# Side-chain replacements in a minibinder against YdaF

The target is the ribosomal N-acetyltransferase YdaF from Pseudomonadota: MKTEVRGVANFSNVLRGSFHACFLGYSLGEKWQGQGLMHEALQTAIRYMLRQQRMHRIMANYMPHNHRSGALLTRLGFEREGYAKDYLLIDGQWQDHVLTALTNKEWLPPR

The starting binder is an 89-residue miniprotein: MSLKKILEIQKKLMKKFLKEKGYKIDEKELDRTFKNIYEFFKEEGLAENLKLNVLLVANFIMNEIVPPEEMEKLVSEFMEEAIKELKSQ

Structure prediction before any mutation:
């Protein structure tokens, strides 16, 4: 996947079968930052994906120097699972990413 | 104002907004997505937090239609229009 996180809360590469997983990306325009809105929106959107879309796993990766994203993902319940060297091409450079995921331990197959 | 009215206003605004930006809209799919949003928002009690309501609607609808690189700009523009309209009710 070449796409950087664009938009407010992007859930991409939704995979079913044995995986039931997707990727989360996010951003918010400067006008709307600093109001706690992003945290509330992400919490709600994550609940939507886990409940309505029955995702088992949501993955979110961030560049190591992006401490704000790391802190936010931790507050949202994501856990670090790894480190990917040269993960994405960003501004002409291959960038490392910290790999995190949130899993739904209550996951049940569709009825 | 009821959650149902809030979402109906946003659906009308979204259709106009996206068509003005040159995007084609599958109206059957849009209606289905708004029904799913309504049921979820009802369970979550989201009628009273307009900023959150509008942000989530814009995100869920546009994520399927708008290229990722335009999302931040268009979501912000829609939020301004929708919040203004909803507060004028």

The site combines a helical face of the target, running from Leu37 to Gln53, with an N-terminal stretch that includes the strand from Val8 to Phe11. Binder helices 2 and 3 lie against the helical face, while helices 3 and 4 reach the N-terminal stretch. Each candidate is compared with the parent, the best design up to that point. All structures and effects here come from structure prediction, and no binding has been measured.

## N59M

For the N59M variant, binding to the target probably improves. Asn59, in binder helix 3, hydrogen-bonds to the backbone of target Ala9. Methionine gives up that bond but touches both Ala9 and Met38 of the target, suggesting that a flexible, nonpolar chain suits this spot. The binder also repositions, its Asn36 gaining a hydrogen bond to target Gln52. This candidate becomes the parent.

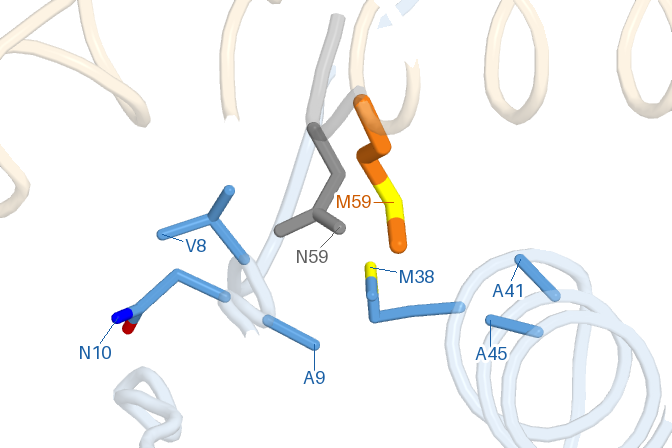
N59M near target Ala9 and Met38, with the old side chain gray, the new one orange and target residues blue. Each close-up shows one of several predicted models, with close polar atoms joined by dashes; the description keeps to bonds found in a majority of the models.

## N36Y and M59F

Under N36Y and M59F, the interface is predicted to become much weaker. In binder helix 2, Tyr36 has no lasting contact to replace the bond from Asn36 to target Gln52. Binder Phe59 keeps target Ala9 but loses Met38. Either aromatic ring could be responsible, and neither is kept.

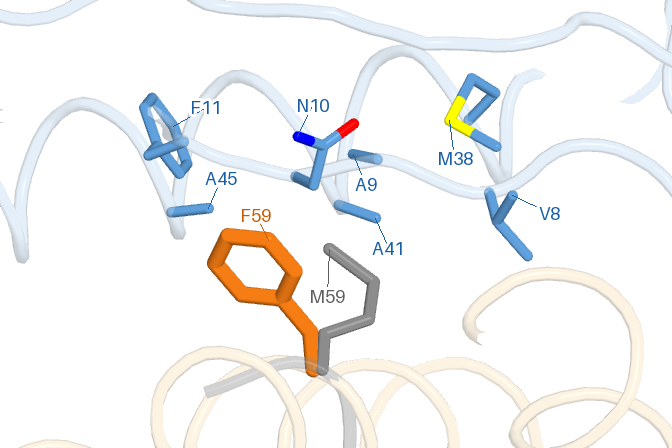
M59F with target Ala9, Met38 and nearby residues.

## F40T

Modelled binding after F40T deteriorates sharply. Phe40, in binder helix 2, spreads across target Thr44, Arg47, Tyr48 and Gln52, whereas threonine reaches only Tyr48. The small side chain probably leaves too much of this surface uncovered.

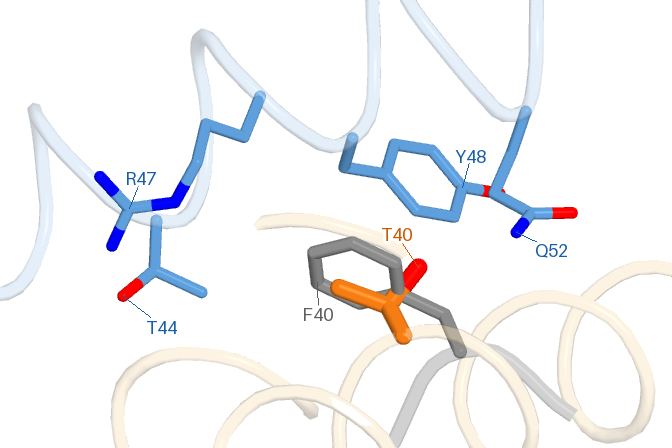
F40T beside target Thr44, Arg47, Tyr48 and Gln52.

## M59L and P68K

With M59L and P68K, predicted binding comes out far weaker than for the parent. In the parent, binder Met59 touches target Ala9 and Met38, and Pro68 in binder helix 4 rests against target Asn10. The candidate cannot be placed reliably on the target, so contacts offer no explanation and neither replacement can be singled out.

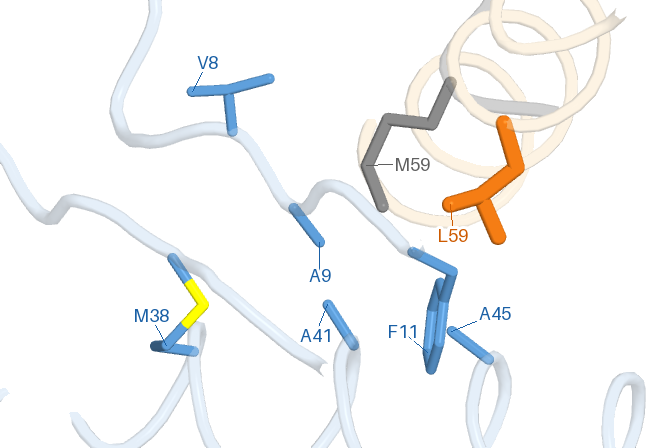
M59L near target Ala9, Met38 and Ala41.

## F40N

For the F40N variant, binding probably deteriorates severely. Binder Asn40 touches target Tyr48 and hydrogen-bonds to Gln52, but loses the ring's contacts with Thr44 and Arg47. Binder Asn36 also lets go of target Gln52. A new polar bond seems a poor exchange for broad aromatic packing.

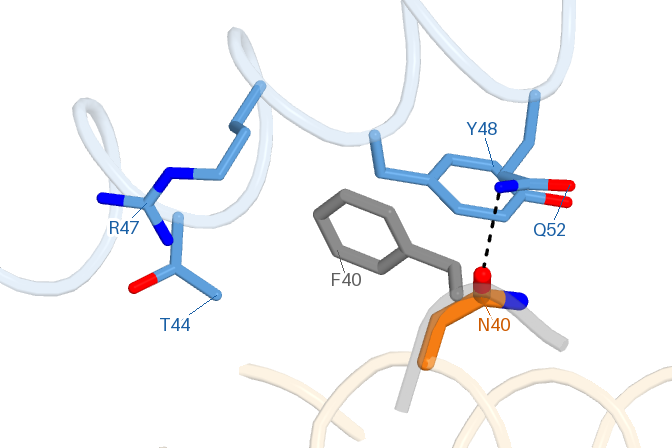
F40N with target Thr44, Arg47, Tyr48 and Gln52.

## L52E

Under L52E, the interface is expected to weaken. Leu52, in binder helix 3, nestles against target Leu37, Glu40 and Ala41. Glutamate keeps only the Leu37 contact and brings a negative charge close to target Glu40, so lost packing and repulsion probably both contribute.

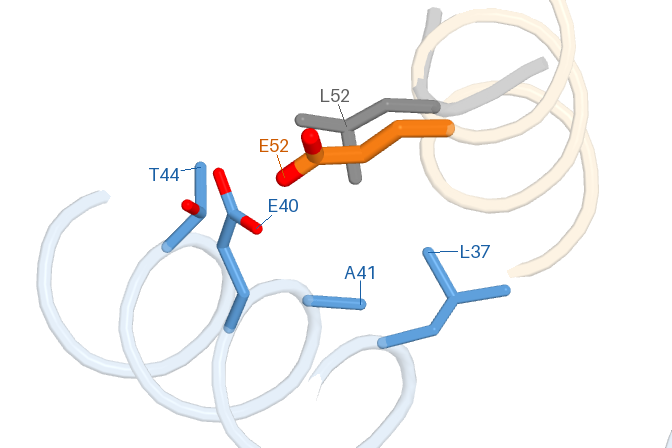
L52E among target Leu37, Glu40, Ala41 and Thr44.

## N36Q and F60Y

Computed binding after N36Q and F60Y falls steeply. Binder Gln36 does not sustain the asparagine's bond to target Gln52. Phe60, in binder helix 3, lies against target Ala45 and Tyr48, while tyrosine merely grazes Ala45, and the binder moves. The longer amide or the added hydroxyl may fit badly, but their effects cannot be separated.

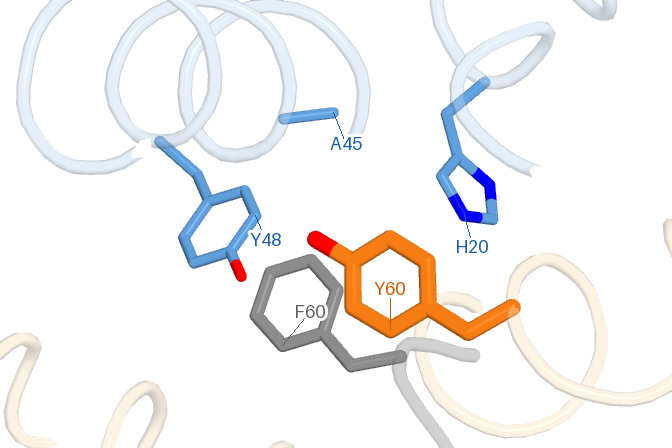
F60Y near target His20, Ala45 and Tyr48.

## E44K

With E44K, modelled binding comes out weaker than for the parent. Glu44, in binder helix 2, forms salt bridges with target Arg47 and Arg51. Lysine puts a positive charge beside those arginines, presumably turning attraction into repulsion.

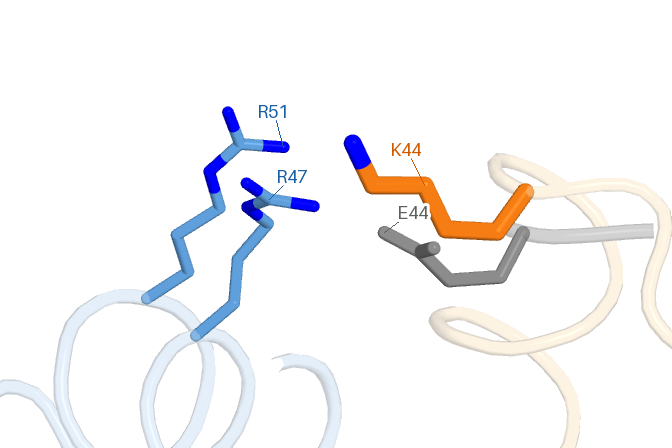
E44K facing target Arg47 and Arg51.

## E72N

For the E72N variant, binding probably declines. Glu72, in binder helix 4, leans on target Val8 and hydrogen-bonds to Ser27. Asparagine only brushes target Val5, Gly7 and Val8. Being shorter and uncharged, it may be unable to reach and hold the serine hydroxyl.

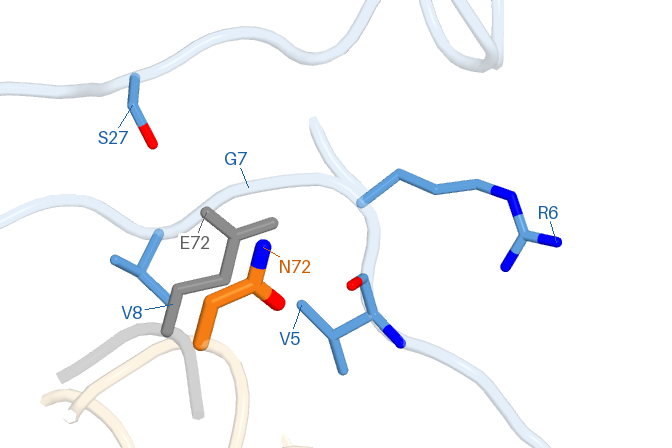
E72N with target Val5, Arg6, Gly7, Val8 and Ser27.

## E44D

Under E44D, the interface is predicted to become far weaker. Aspartate keeps the charge that pairs binder Glu44 with target Arg47 and Arg51, yet the model finds no dependable arrangement for the complex. Shorter reach or a less stable helix could matter, though no contacts are available to show why. Charge alone appears insufficient.

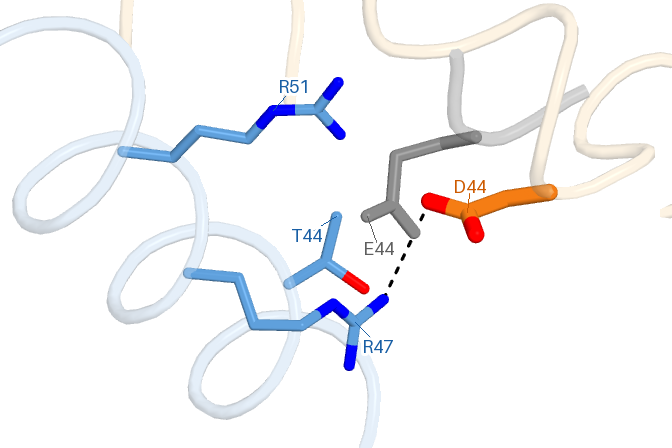
E44D near target Thr44, Arg47 and Arg51.

## M59V

Predicted binding after M59V deteriorates greatly. Binder Met59 extends to target Ala9 and Met38, but valine makes no consistent contact and the binder settles differently. Together with the leucine and phenylalanine candidates, each of which carries another replacement, this suggests that a long, unbranched shape matters beyond simply being nonpolar.

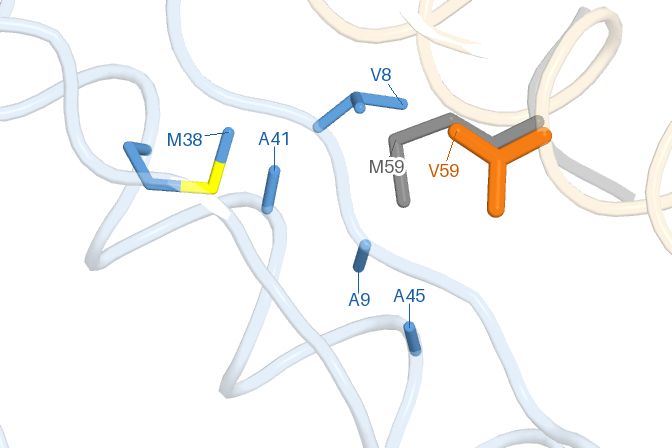
M59V with target Ala9, Met38 and nearby residues.

## L56M

With L56M, computed binding comes out weaker than for the parent. Leu56, in binder helix 3, covers target Ala41, Thr44 and Ala45, of which methionine keeps only Ala45. The binder shifts, and its Asn63 loses packing with target Asn10 and Phe11. Compact leucine seems the closer match for these small side chains.

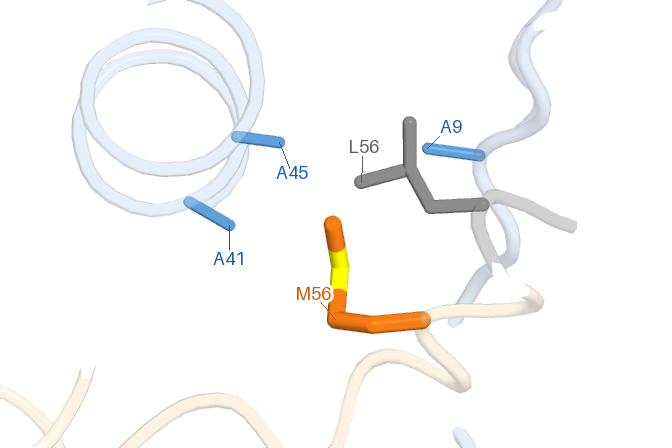
L56M near target Ala9, Ala41 and Ala45, with the old binder superimposed on the new pose.

## K51E and L55K

For the variant with K51E and L55K, binding probably improves. Both positions lie in binder helix 3, and residue 51 touches target Leu37 before and after. Lys55 keeps the leucine's contacts with target Leu37 and Ala41, adds Met38, and hydrogen-bonds to the backbone of Val5 and Gly7. Lysine can pack with its hydrocarbon stem while its amino tip reaches carbonyl oxygens, a plausible benefit, although this pair alone cannot assign credit.

Binder Met59 loses its contact with target Met38, and binder Met79 gains one with target Val5. Both replacements join N59M in the new parent.

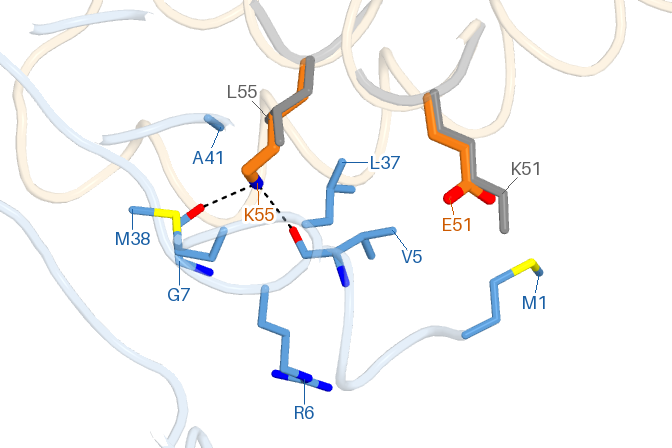
L55K and K51E near target Val5, Gly7, Leu37, Met38 and Ala41.

## F40Y

Under F40Y, the interface is expected to weaken considerably. Binder Tyr40 touches target Thr44, Arg47 and Tyr48, just as phenylalanine does, so local contacts do not explain the drop. Farther away, hydrogen bonds from binder Lys55 to target Val5 and from binder Glu72 to target Gly7 disappear.

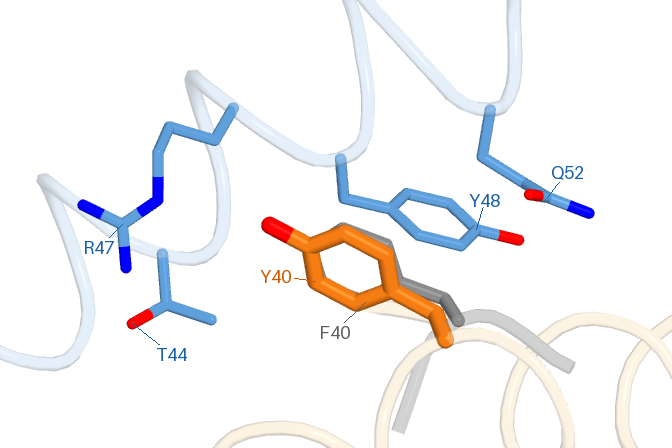
F40Y beside target Thr44, Arg47, Tyr48 and Gln52.

## V75F

Modelled binding after V75F deteriorates drastically. Val75, in binder helix 4, sits against target Val8. With phenylalanine there, the binder's placement becomes uncertain. The ring may be too bulky, but no reliable contacts confirm this.

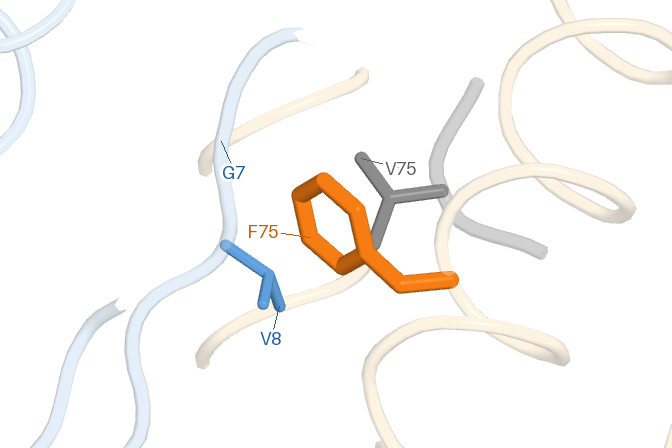
V75F next to target Gly7 and Val8.

## K55Q

With K55Q, predicted binding comes out weaker than for the parent. Binder Gln55 still hydrogen-bonds to the backbone of target Gly7, but loses the bond to Val5 and the packing with Leu37, Met38 and Ala41. Lysine's advantage appears to lie in offering both a long nonpolar stem and a tip rich in hydrogen-bond donors.

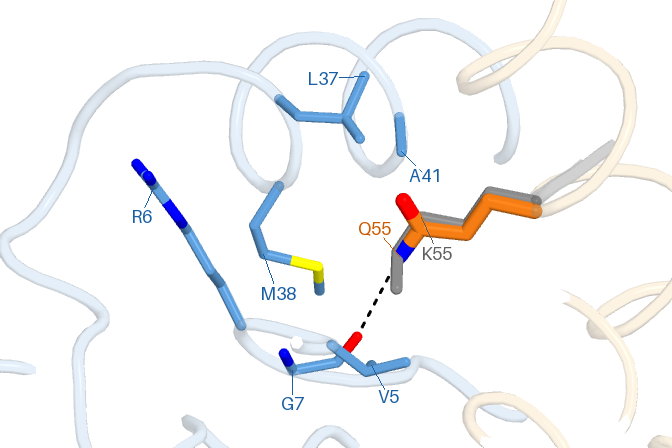
K55Q among target Val5, Gly7, Leu37, Met38 and Ala41.

## E51S

For the E51S variant, binding probably stays about the same. Binder Ser51 touches target Leu37 as glutamate does, and the parent is retained. A negative charge here seems dispensable, which points to Lys55 as the likelier source of the earlier gain, though removing binder Lys51 may also have helped.

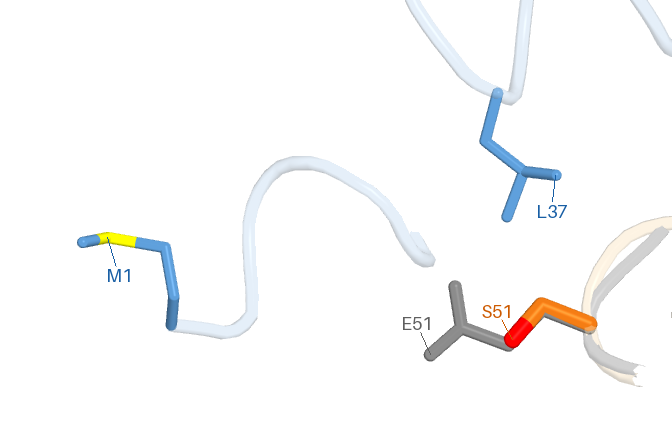
E51S near target Met1 and Leu37.

## The resulting design

The best design carries K51E, L55K and N59M. Its interface is modelled with confidence, and it is predicted to bind far better than the starting binder.

Final sequence: MSLKKILEIQKKLMKKFLKEKGYKIDEKELDRTFKNIYEFFKEEGLAENLELNVKLVAMFIMNEIVPPEEMEKLVSEFMEEAIKELKSQ

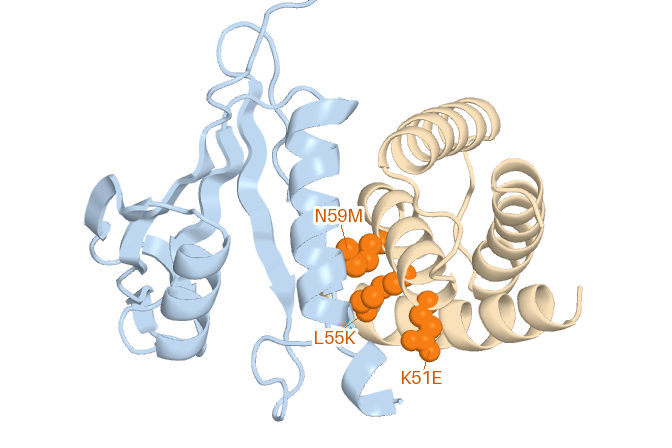
The final complex, with the target pale blue, the binder pale orange and side chains that differ from the start as orange spheres.

## What this target wants from a binder

Along the target's helical face, the predictions favor closely fitted nonpolar side chains: binder Phe40 over target Thr44, Arg47 and Tyr48, and binder Leu52 and Leu56 around target Ala41. At the edge, they favor binder Glu44 opposite target Arg47 and Arg51. Binder Asn36 and Phe60 also make contacts worth preserving, though they are replaced only in pairs of changes.

Toward the target's N-terminal stretch, the predictions favor binder Lys55 for combined packing and backbone hydrogen bonds, Glu72 for its reach to target Ser27, and a small nonpolar residue such as Val75 against target Val8. Methionine fares best at binder position 59, despite having no steady target contact in the final model. Binder position 51 accepts glutamate or serine.

The predictions argue against like charges near target Glu40 or the arginine pair, shorter side chains at binder positions 40, 44, 55, 59 and 72, and a bulky ring at 75. Even conservative replacements such as F40Y and E44D carry large predicted costs.